# Fitting a nanobody to an RND transporter

This site on an RND transporter poses a mixed chemical problem. Its strands and loops present hydrophobic methionines, charged side chains and backbone hydrogen-bonding groups side by side, and a binder must cover the nonpolar surface without leaving buried polar groups unpaired. All structures and binding effects described here are computed, not measured.

Target sequence: MNGQLSVVRIDTGRAPSAPSQSSAQPAAANLPTVSGTVEKVDTGAGKITLDHGAIPNLNMDAMTMVFRAQDPAILKGVKAGDKVQFQADRVNGQISVISIRKAR

Starting nanobody: QLQLVESGGGLVQAGGSMRLSCAASRNIANFNVGWHRQAPGKQRELVAKIYRTRITYADSVKGRFTISRDNTKNTVYLQMNSLKVEDTAVYYCAAIDPGESFEYWGQGTQVTVSS

Here is the predicted structure of the unmutated complex.
Amino acid sequence: MNGQLSVVRIDTGRAPSAPSQSSAQPAAANLPTVSGTVEKVDTGAGKITLDHGAIPNLNMDAMTMVFRAQDPAILKGVKAGDKVQFQADRVNGQISVISIRKAR
Amino acid sequence: QLQLVESGGGLVQAGGSMRLSCAASRNIANFNVGWHRQAPGKQRELVAKIYRTRITYADSVKGRFTISRDNTKNTVYLQMNSLKVEDTAVYYCAAIDPGESFEYWGQGTQVTVSS
Repeated sequence: MNGQLSVVRIDTGRAPSAPSQSSAQPAAANLPTVSGTVEKVDTGAGKITLDHGAIPNLNMDAMTMVFRAQDPAILKGVKAGDKVQFQADRVNGQISVISIRKAR
Repeated sequence: QLQLVESGGGLVQAGGSMRLSCAASRNIANFNVGWHRQAPGKQRELVAKIYRTRITYADSVKGRFTISRDNTKNTVYLQMNSLKVEDTAVYYCAAIDPGESFEYWGQGTQVTVSS
């Protein structure tokens, strides 16, 4: 297993860091916190558009992008114009917000 | 949807050069596009990425590899110079459409560097 880790972890069918299938948000302790501004929330689709800073774990530069909410409930109370701090990761090939909160 | 097709891999001597191409089935000018590689027994790692005018390289390839794009051909390139045996891997192209939450991957192209 360890000597052939790449075979087990080939990305074509699973995201490299997609352990989170549960309703509870995975611990985001090892994911970087990124700042952003909410451009749009689509609660019905479970999606949020963020104008965000660089996301190192996704190798993503600052940009405006649509994210899927890992758990749509995390979008409650979030609206366009809000300043937020969030963590994102790949979940089954989708770029997803794992956790999000309003910045104070 | 989007198809990505890598080409240009093969066998090359250490110290040699090779250029990989990632041809997209439609316009990817606004996409975040990257080259990744996976060596036998290793995890997949980022090699280079390009988003608009921003380019980033892994430390292990800086000064040897160059990413570029030709938006008229919907193609992203990876020029690999001064190749080392350690560069042996399957190389994958990946692209993210910022208007969607999905990441597209090609099937990969094998690069083998012989000593």

Numbering runs sequentially along each chain, without an antibody scheme. At the start, the binder's CDR2 and framework Leu46 meet target Asn59 to Met63, while CDR3 lies against the strands carrying target Val66 and Ile95. Each round edits one binder residue in the best design so far.

## Round 1: Glu100 to Ile

Changing Glu100 to Ile in CDR3 is predicted to be damaging. The glutamate only grazes target Met65 and Val66, and the variant cannot be placed reliably, so contacts do not explain the loss. Glu100 stays.

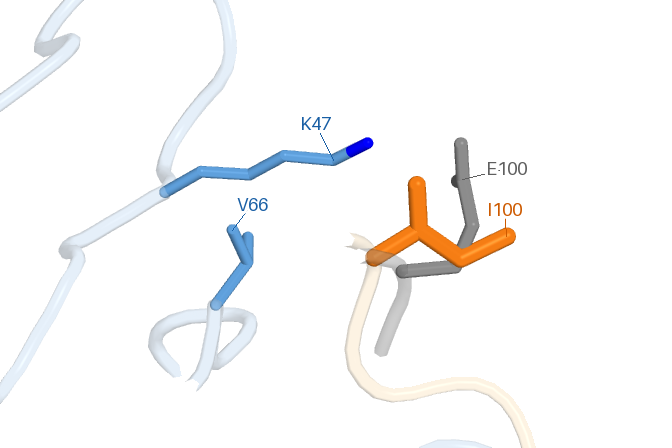
Glu100 to Ile, overlaid on the earlier pose near target Lys47 and Val66, with the old side chain gray, the new one orange and target residues blue. In every panel, a dashed line is a polar contact in that particular model; only those that persist from model to model count as bonds in the text.

## Round 2: Glu100 to Gln

With Glu100 changed to Gln, computed binding is essentially unchanged. The binder shifts, trading marginal contact with target Met65 and Val66 for marginal contact with target Lys47. The charge seems to contribute little in this design, and the edit is not kept.

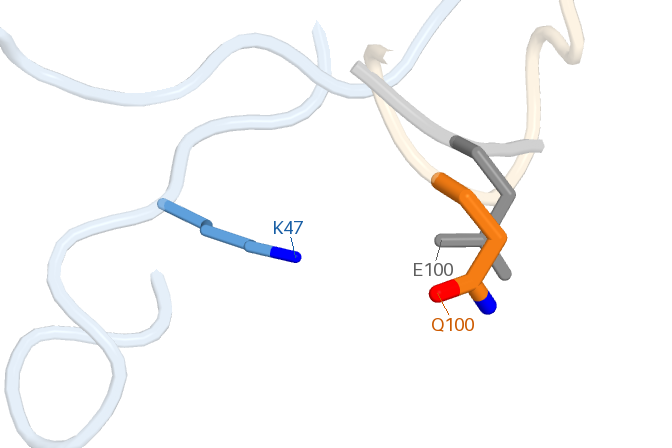
Glu100 to Gln, beside target Lys47.

## Round 3: Pro98 to Phe

Computed binding goes down sharply when CDR3's Pro98 becomes Phe. The proline rests against target Met63 and forms a backbone hydrogen bond with target Val66. The variant has no dependable pose, so a disturbed loop shape is only a possible cause. Pro98 remains.

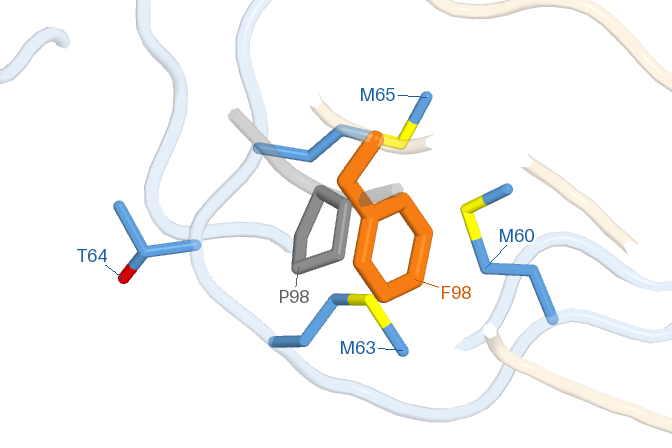
Pro98 to Phe, with target Met60, Met63, Thr64 and Met65.

## Round 4: Ser101 to Gly

Ser101 to Gly, also in CDR3, is predicted to be strongly advantageous. Serine touches target Phe67 and hydrogen-bonds to target Gln94, whereas glycine retains only the position's backbone hydrogen bond with target Ile95. However, the binder moves, and its Glu100 gains salt bridges to target Lys47 and Arg68. Glycine's small size and backbone freedom probably let the loop settle better. Gly101 is carried forward.

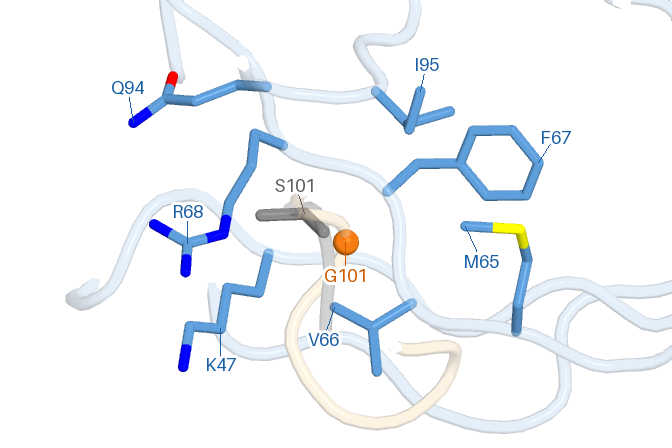
Ser101 to Gly, with target residues including Lys47, Phe67, Arg68, Gln94 and Ile95.

## Round 5: Glu103 to Ile

Replacing CDR3's Glu103 with Ile brings computed binding down. Isoleucine still lies against target Arg90 and keeps the backbone hydrogen bond to target Gly93, but cannot form glutamate's salt bridge with that arginine. In the shifted pose, binder Glu100 also loses its bridge to target Arg68. New contacts, including hydrogen bonds from the binder's backbone to target Gln94, apparently fail to compensate. Glu103 is retained.

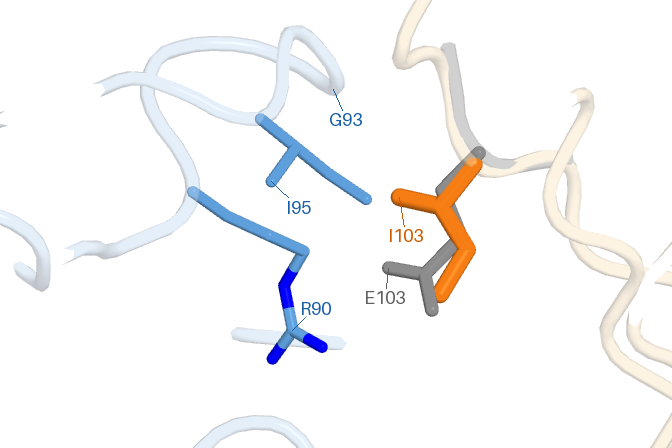
Glu103 to Ile, with the old binder overlaid on the new pose near target Arg90, Gly93 and Ile95.

## Round 6: Arg54 to Leu

In CDR2, Arg54 to Leu is predicted to be tolerated, with no clear change. Arginine hydrogen-bonds to the backbone of target Ala62, while leucine makes no lasting contact, which suggests that the bond is worth little. Arg54 stays.

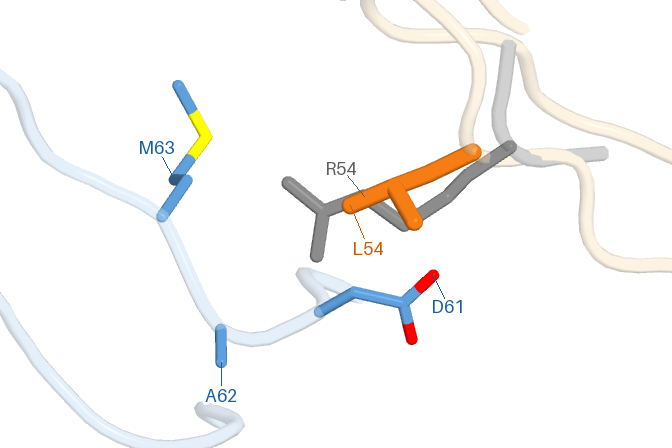
Arg54 to Leu, near target Asp61, Ala62 and Met63.

## Round 7: Tyr104 to Trp

Computed binding goes up when Tyr104 becomes Trp at the end of CDR3. Neither residue touches the target consistently, so direct contacts offer no explanation. The larger ring might help support the loop. Trp104 joins Gly101 in the best design so far.

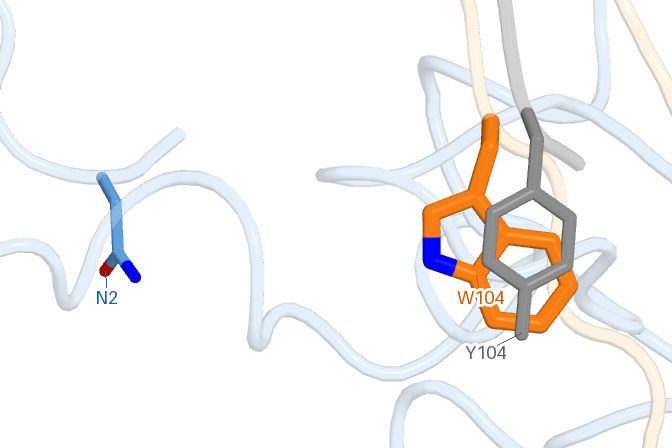
Tyr104 to Trp, with target Asn2.

## Round 8: Gly99 to Ser

Gly99 to Ser is predicted to be damaging. At this CDR3 position both residues merely brush target Val66, leaving the loss unexplained by contacts. The loop may need a backbone conformation that glycine adopts more easily. Gly99 is kept.

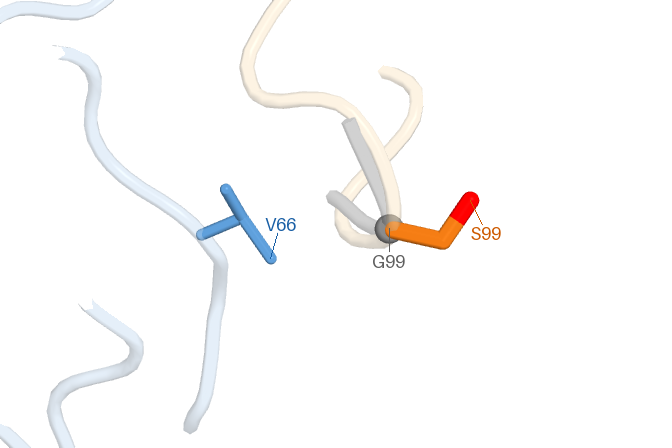
Gly99 to Ser, beside target Val66.

## Round 9: Pro98 to Gln

Changing Pro98 to Gln sends computed binding far down. Glutamine preserves the packing against target Met65 and the backbone bond to target Val66, but both it and binder Tyr51 lose contact with target Met63. A flexible polar side chain seems a poor substitute for the compact ring, and proline stays.

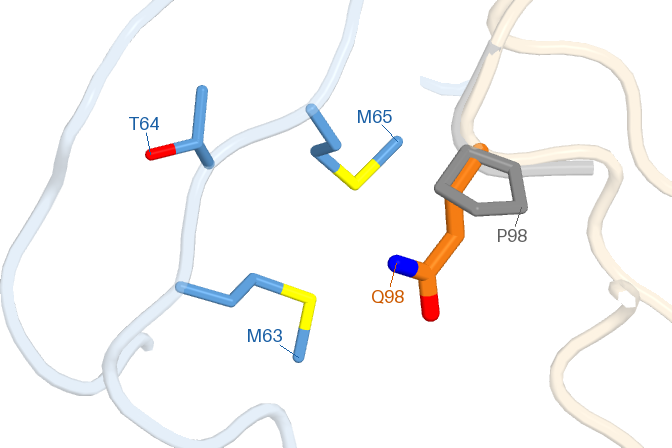
Pro98 to Gln, with target Met63, Thr64 and Met65.

## Round 10: Glu100 to Thr

Computed binding goes down with Glu100 changed to Thr. The glutamate now forms salt bridges with target Lys47 and Arg68, plus a backbone hydrogen bond to the latter. Threonine offers only a backbone hydrogen bond to target Gln94. Binder Phe102 also parts from target Arg68, and binder Glu103 from target Ile95. Unlike in round 2, the charge has partners to lose, which may explain the cost. Glu100 remains.

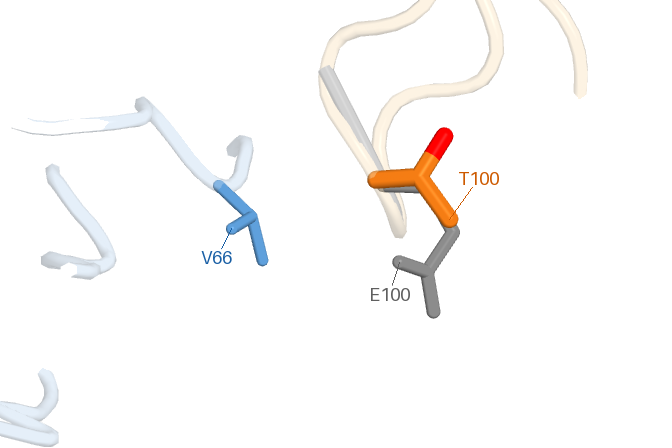
Glu100 to Thr, with the old binder overlaid on the new pose near target Val66.

## Round 11: Glu100 to Arg

Glu100 to Arg is predicted to be severely damaging. Both salt bridges again give way to a backbone hydrogen bond with target Gln94. The same neighboring contacts disappear as with threonine, and binder Ile96 also leaves target Ile95. Repulsion from target Lys47 and Arg68 plausibly makes reversing the charge costlier than removing it. The edit is discarded.

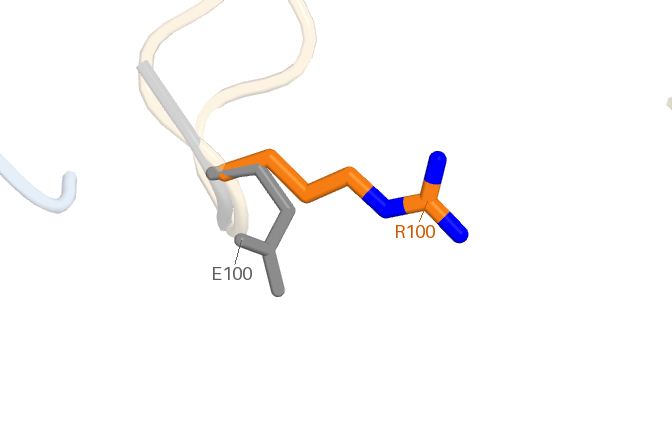
Glu100 to Arg, with the old binder overlaid on the new pose and no target residue near enough to draw.

## Round 12: Pro98 to Trp

When Pro98 becomes Trp, computed binding goes down steeply. Tryptophan keeps proline's contacts with target Met63, Met65 and Val66 and adds target Thr64, while binder Arg54 loses its seemingly dispensable bond to target Ala62. These changes hardly account for the drop, suggesting that proline's shape matters more than added contact. Pro98 stays.

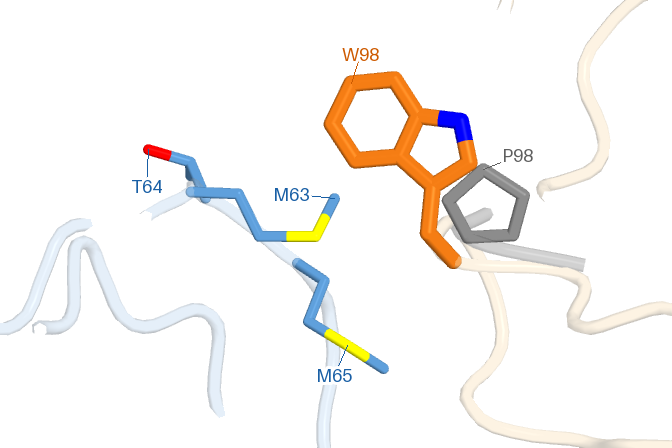
Pro98 to Trp, with the old binder overlaid on the new pose near target Met63, Thr64 and Met65.

## Round 13: Gly101 to Gln

Gly101 to Gln is predicted to be highly damaging. Glycine pairs its backbone with that of target Ile95, but no trustworthy pose emerges for the variant. Together with round 4, this suggests that the close approach leaves little room for a side chain. Gly101 is retained.

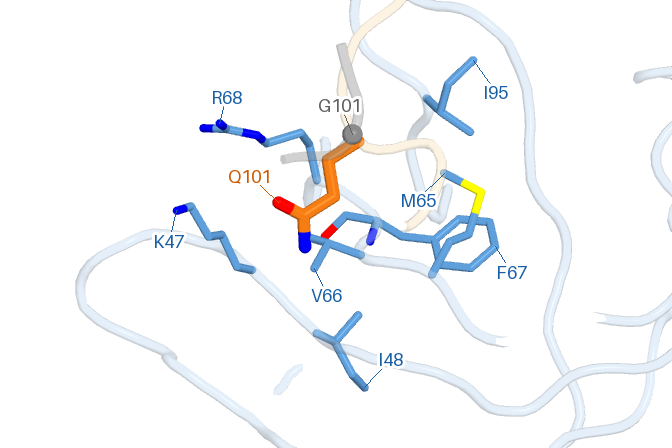
Gly101 to Gln, overlaid on the earlier pose among target residues including Met65, Phe67, Arg68 and Ile95.

## Round 14: Arg54 to Leu

Arg54 to Leu, now in the presence of Trp104, again leaves computed binding about level. Arginine lies against target Asp61 and bonds to the backbone of target Ala62, whereas leucine only skims the aspartate. These contacts appear expendable, but the edit is not adopted.

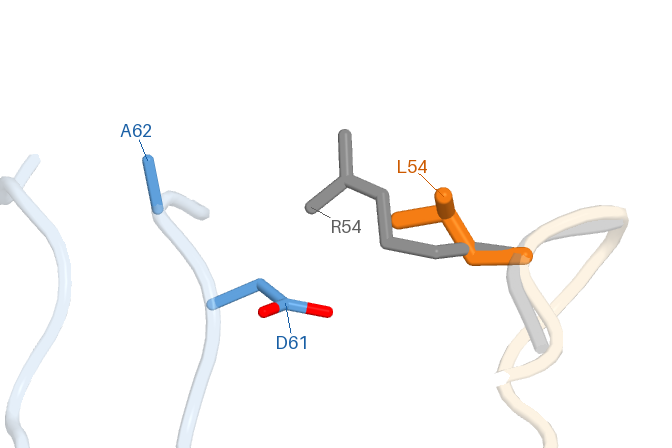
Arg54 to Leu, beside target Asp61 and Ala62.

## Round 15: Asn32 to Gln

In CDR1, Asn32 to Gln is predicted to be advantageous. Asparagine scarcely reaches target Met63. Glutamine, one methylene longer, packs against it and hydrogen-bonds to the backbone of target Asn59 and Asp61. As the pose adjusts, binder Ile96 exchanges target Ile95 for target Met60, and binder Glu100 loses both salt bridges. The new contacts with the target loop apparently outweigh those losses, and Gln32 is carried forward.

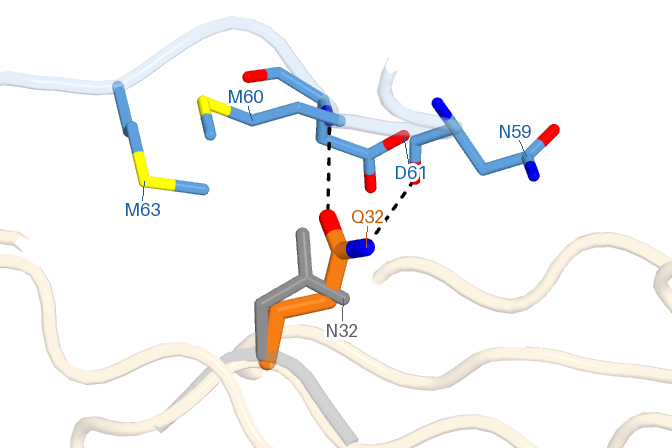
Asn32 to Gln, with the old binder overlaid on the new pose near target Asn59, Met60, Asp61 and Met63.

## Round 16: Arg54 to Lys

Computed binding holds roughly steady when Arg54 becomes Lys. Arginine now has only glancing contact with target Asp61 and Ala62. Lysine, in a shifted pose, packs against the aspartate and forms a salt bridge with it, but the cost of displacing water may cancel the benefit. Arg54 remains.

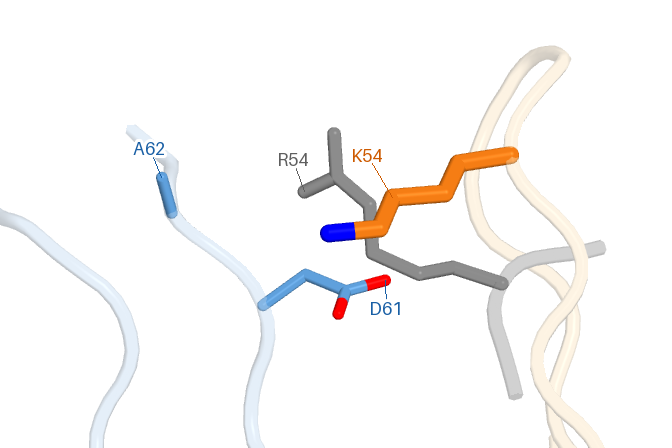
Arg54 to Lys, with target Asp61 and Ala62.

## Round 17: Arg54 to Ser

Arg54 to Ser is predicted to be tolerated, without a clear gain. The binder shifts, and a hydrogen bond to target Asp61 replaces arginine's faint contacts. Since charged, hydrophobic and small polar residues fare alike, this position is probably peripheral. The edit is not kept.

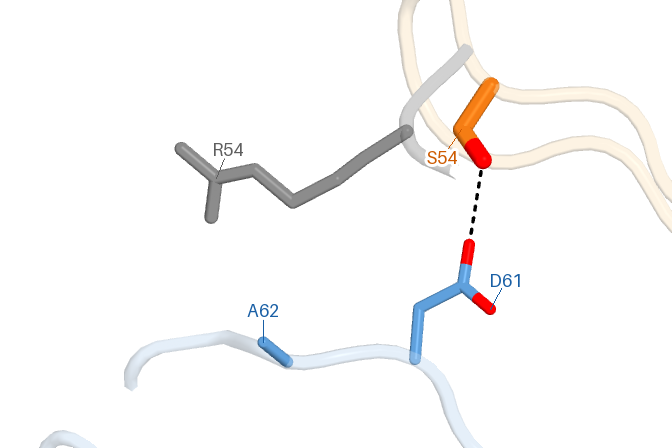
Arg54 to Ser, near target Asp61 and Ala62.

## Round 18: Pro98 to Ser

Computed binding goes down markedly with Pro98 changed to Ser. In an altered pose, serine keeps the contacts with target Met65 and Val66 but loses target Met63. Small and large replacements both fare very poorly, pointing to proline's constrained backbone as the likely requirement. Pro98 stays.

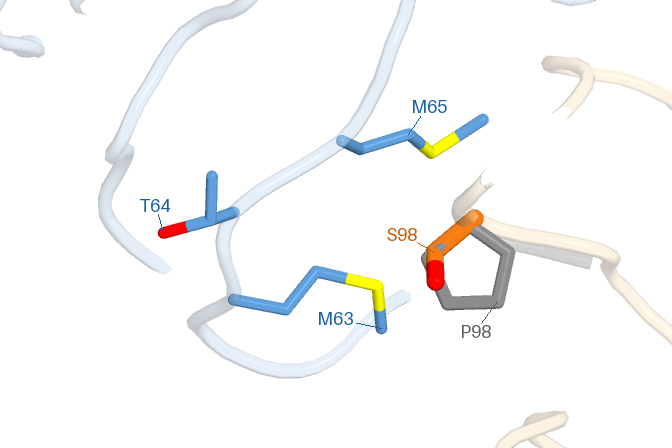
Pro98 to Ser, with target Met63, Thr64 and Met65.

## Round 19: Tyr51 to Val

Tyr51 to Val in CDR2 is predicted to be damaging. Tyrosine spans target Asp61 and Met63, while valine reaches only the aspartate. The pose shifts, and binder Pro98 also loses the methionine. The aromatic ring probably supplies the reach needed to cover this patch, and Tyr51 is kept.

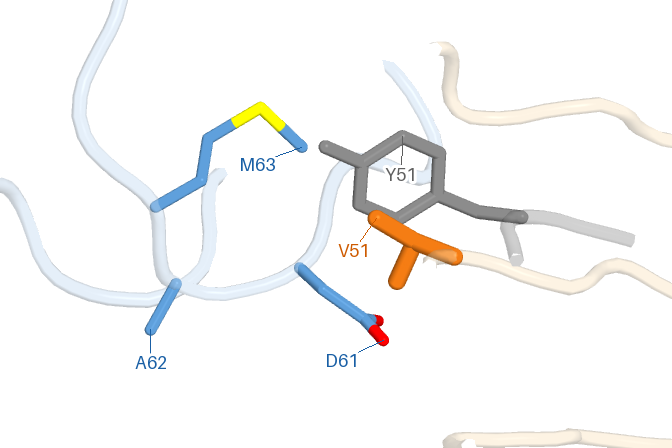
Tyr51 to Val, near target Asp61, Ala62 and Met63.

## The resulting design

The best design overall combines Asn32 to Gln, Ser101 to Gly and Tyr104 to Trp. Its computed binding is far above that of the start, and its interface is predicted with confidence.

Final nanobody: QLQLVESGGGLVQAGGSMRLSCAASRNIANFQVGWHRQAPGKQRELVAKIYRTRITYADSVKGRFTISRDNTKNTVYLQMNSLKVEDTAVYYCAAIDPGEGFEWWGQGTQVTVSS

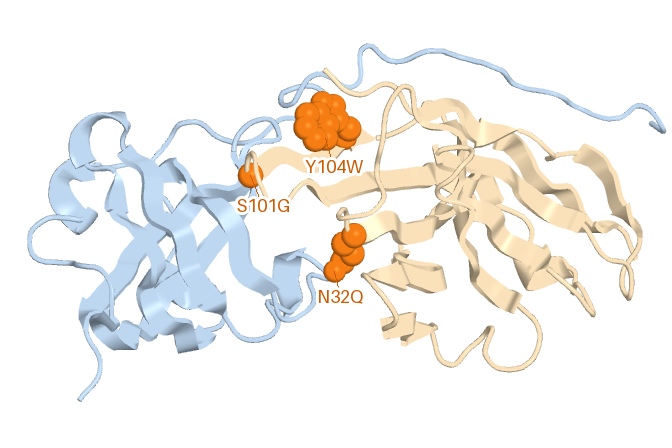
The final complex, with the target pale blue, the binder pale orange and side chains that differ from the start as orange spheres.

## What this target wants from a binder

The predictions favor a CDR3 shaped to pair its backbone with target Val66, Ile95 and Gly93, through binder Pro98, Gly101 and Glu103 respectively. That calls for a rigid proline at 98, glycines at 99 and 101, and an acid at 103 facing target Arg90. Binder Ile96 and Phe102 add packing, though neither is varied here, and tryptophan at 104 helps without steady contact.

Around the target's Asn59 to Met63 segment, the predictions favor glutamine at binder position 32 to reach the backbone, and a large ring such as Tyr51 to help cover target Met63. Binder Leu46 and Lys49, both untested, touch target Asn59, and the lysine pairs with target Asp61. Binder position 54 accepts every replacement tried.

The models argue against replacing Pro98, adding side chains at 99 or 101, shortening Tyr51 or exchanging the acid at 103 for a hydrophobic residue. At binder position 100, nothing tried beats glutamate and a positive charge is especially disfavored, although the glutamate's salt bridges are absent from the final pose.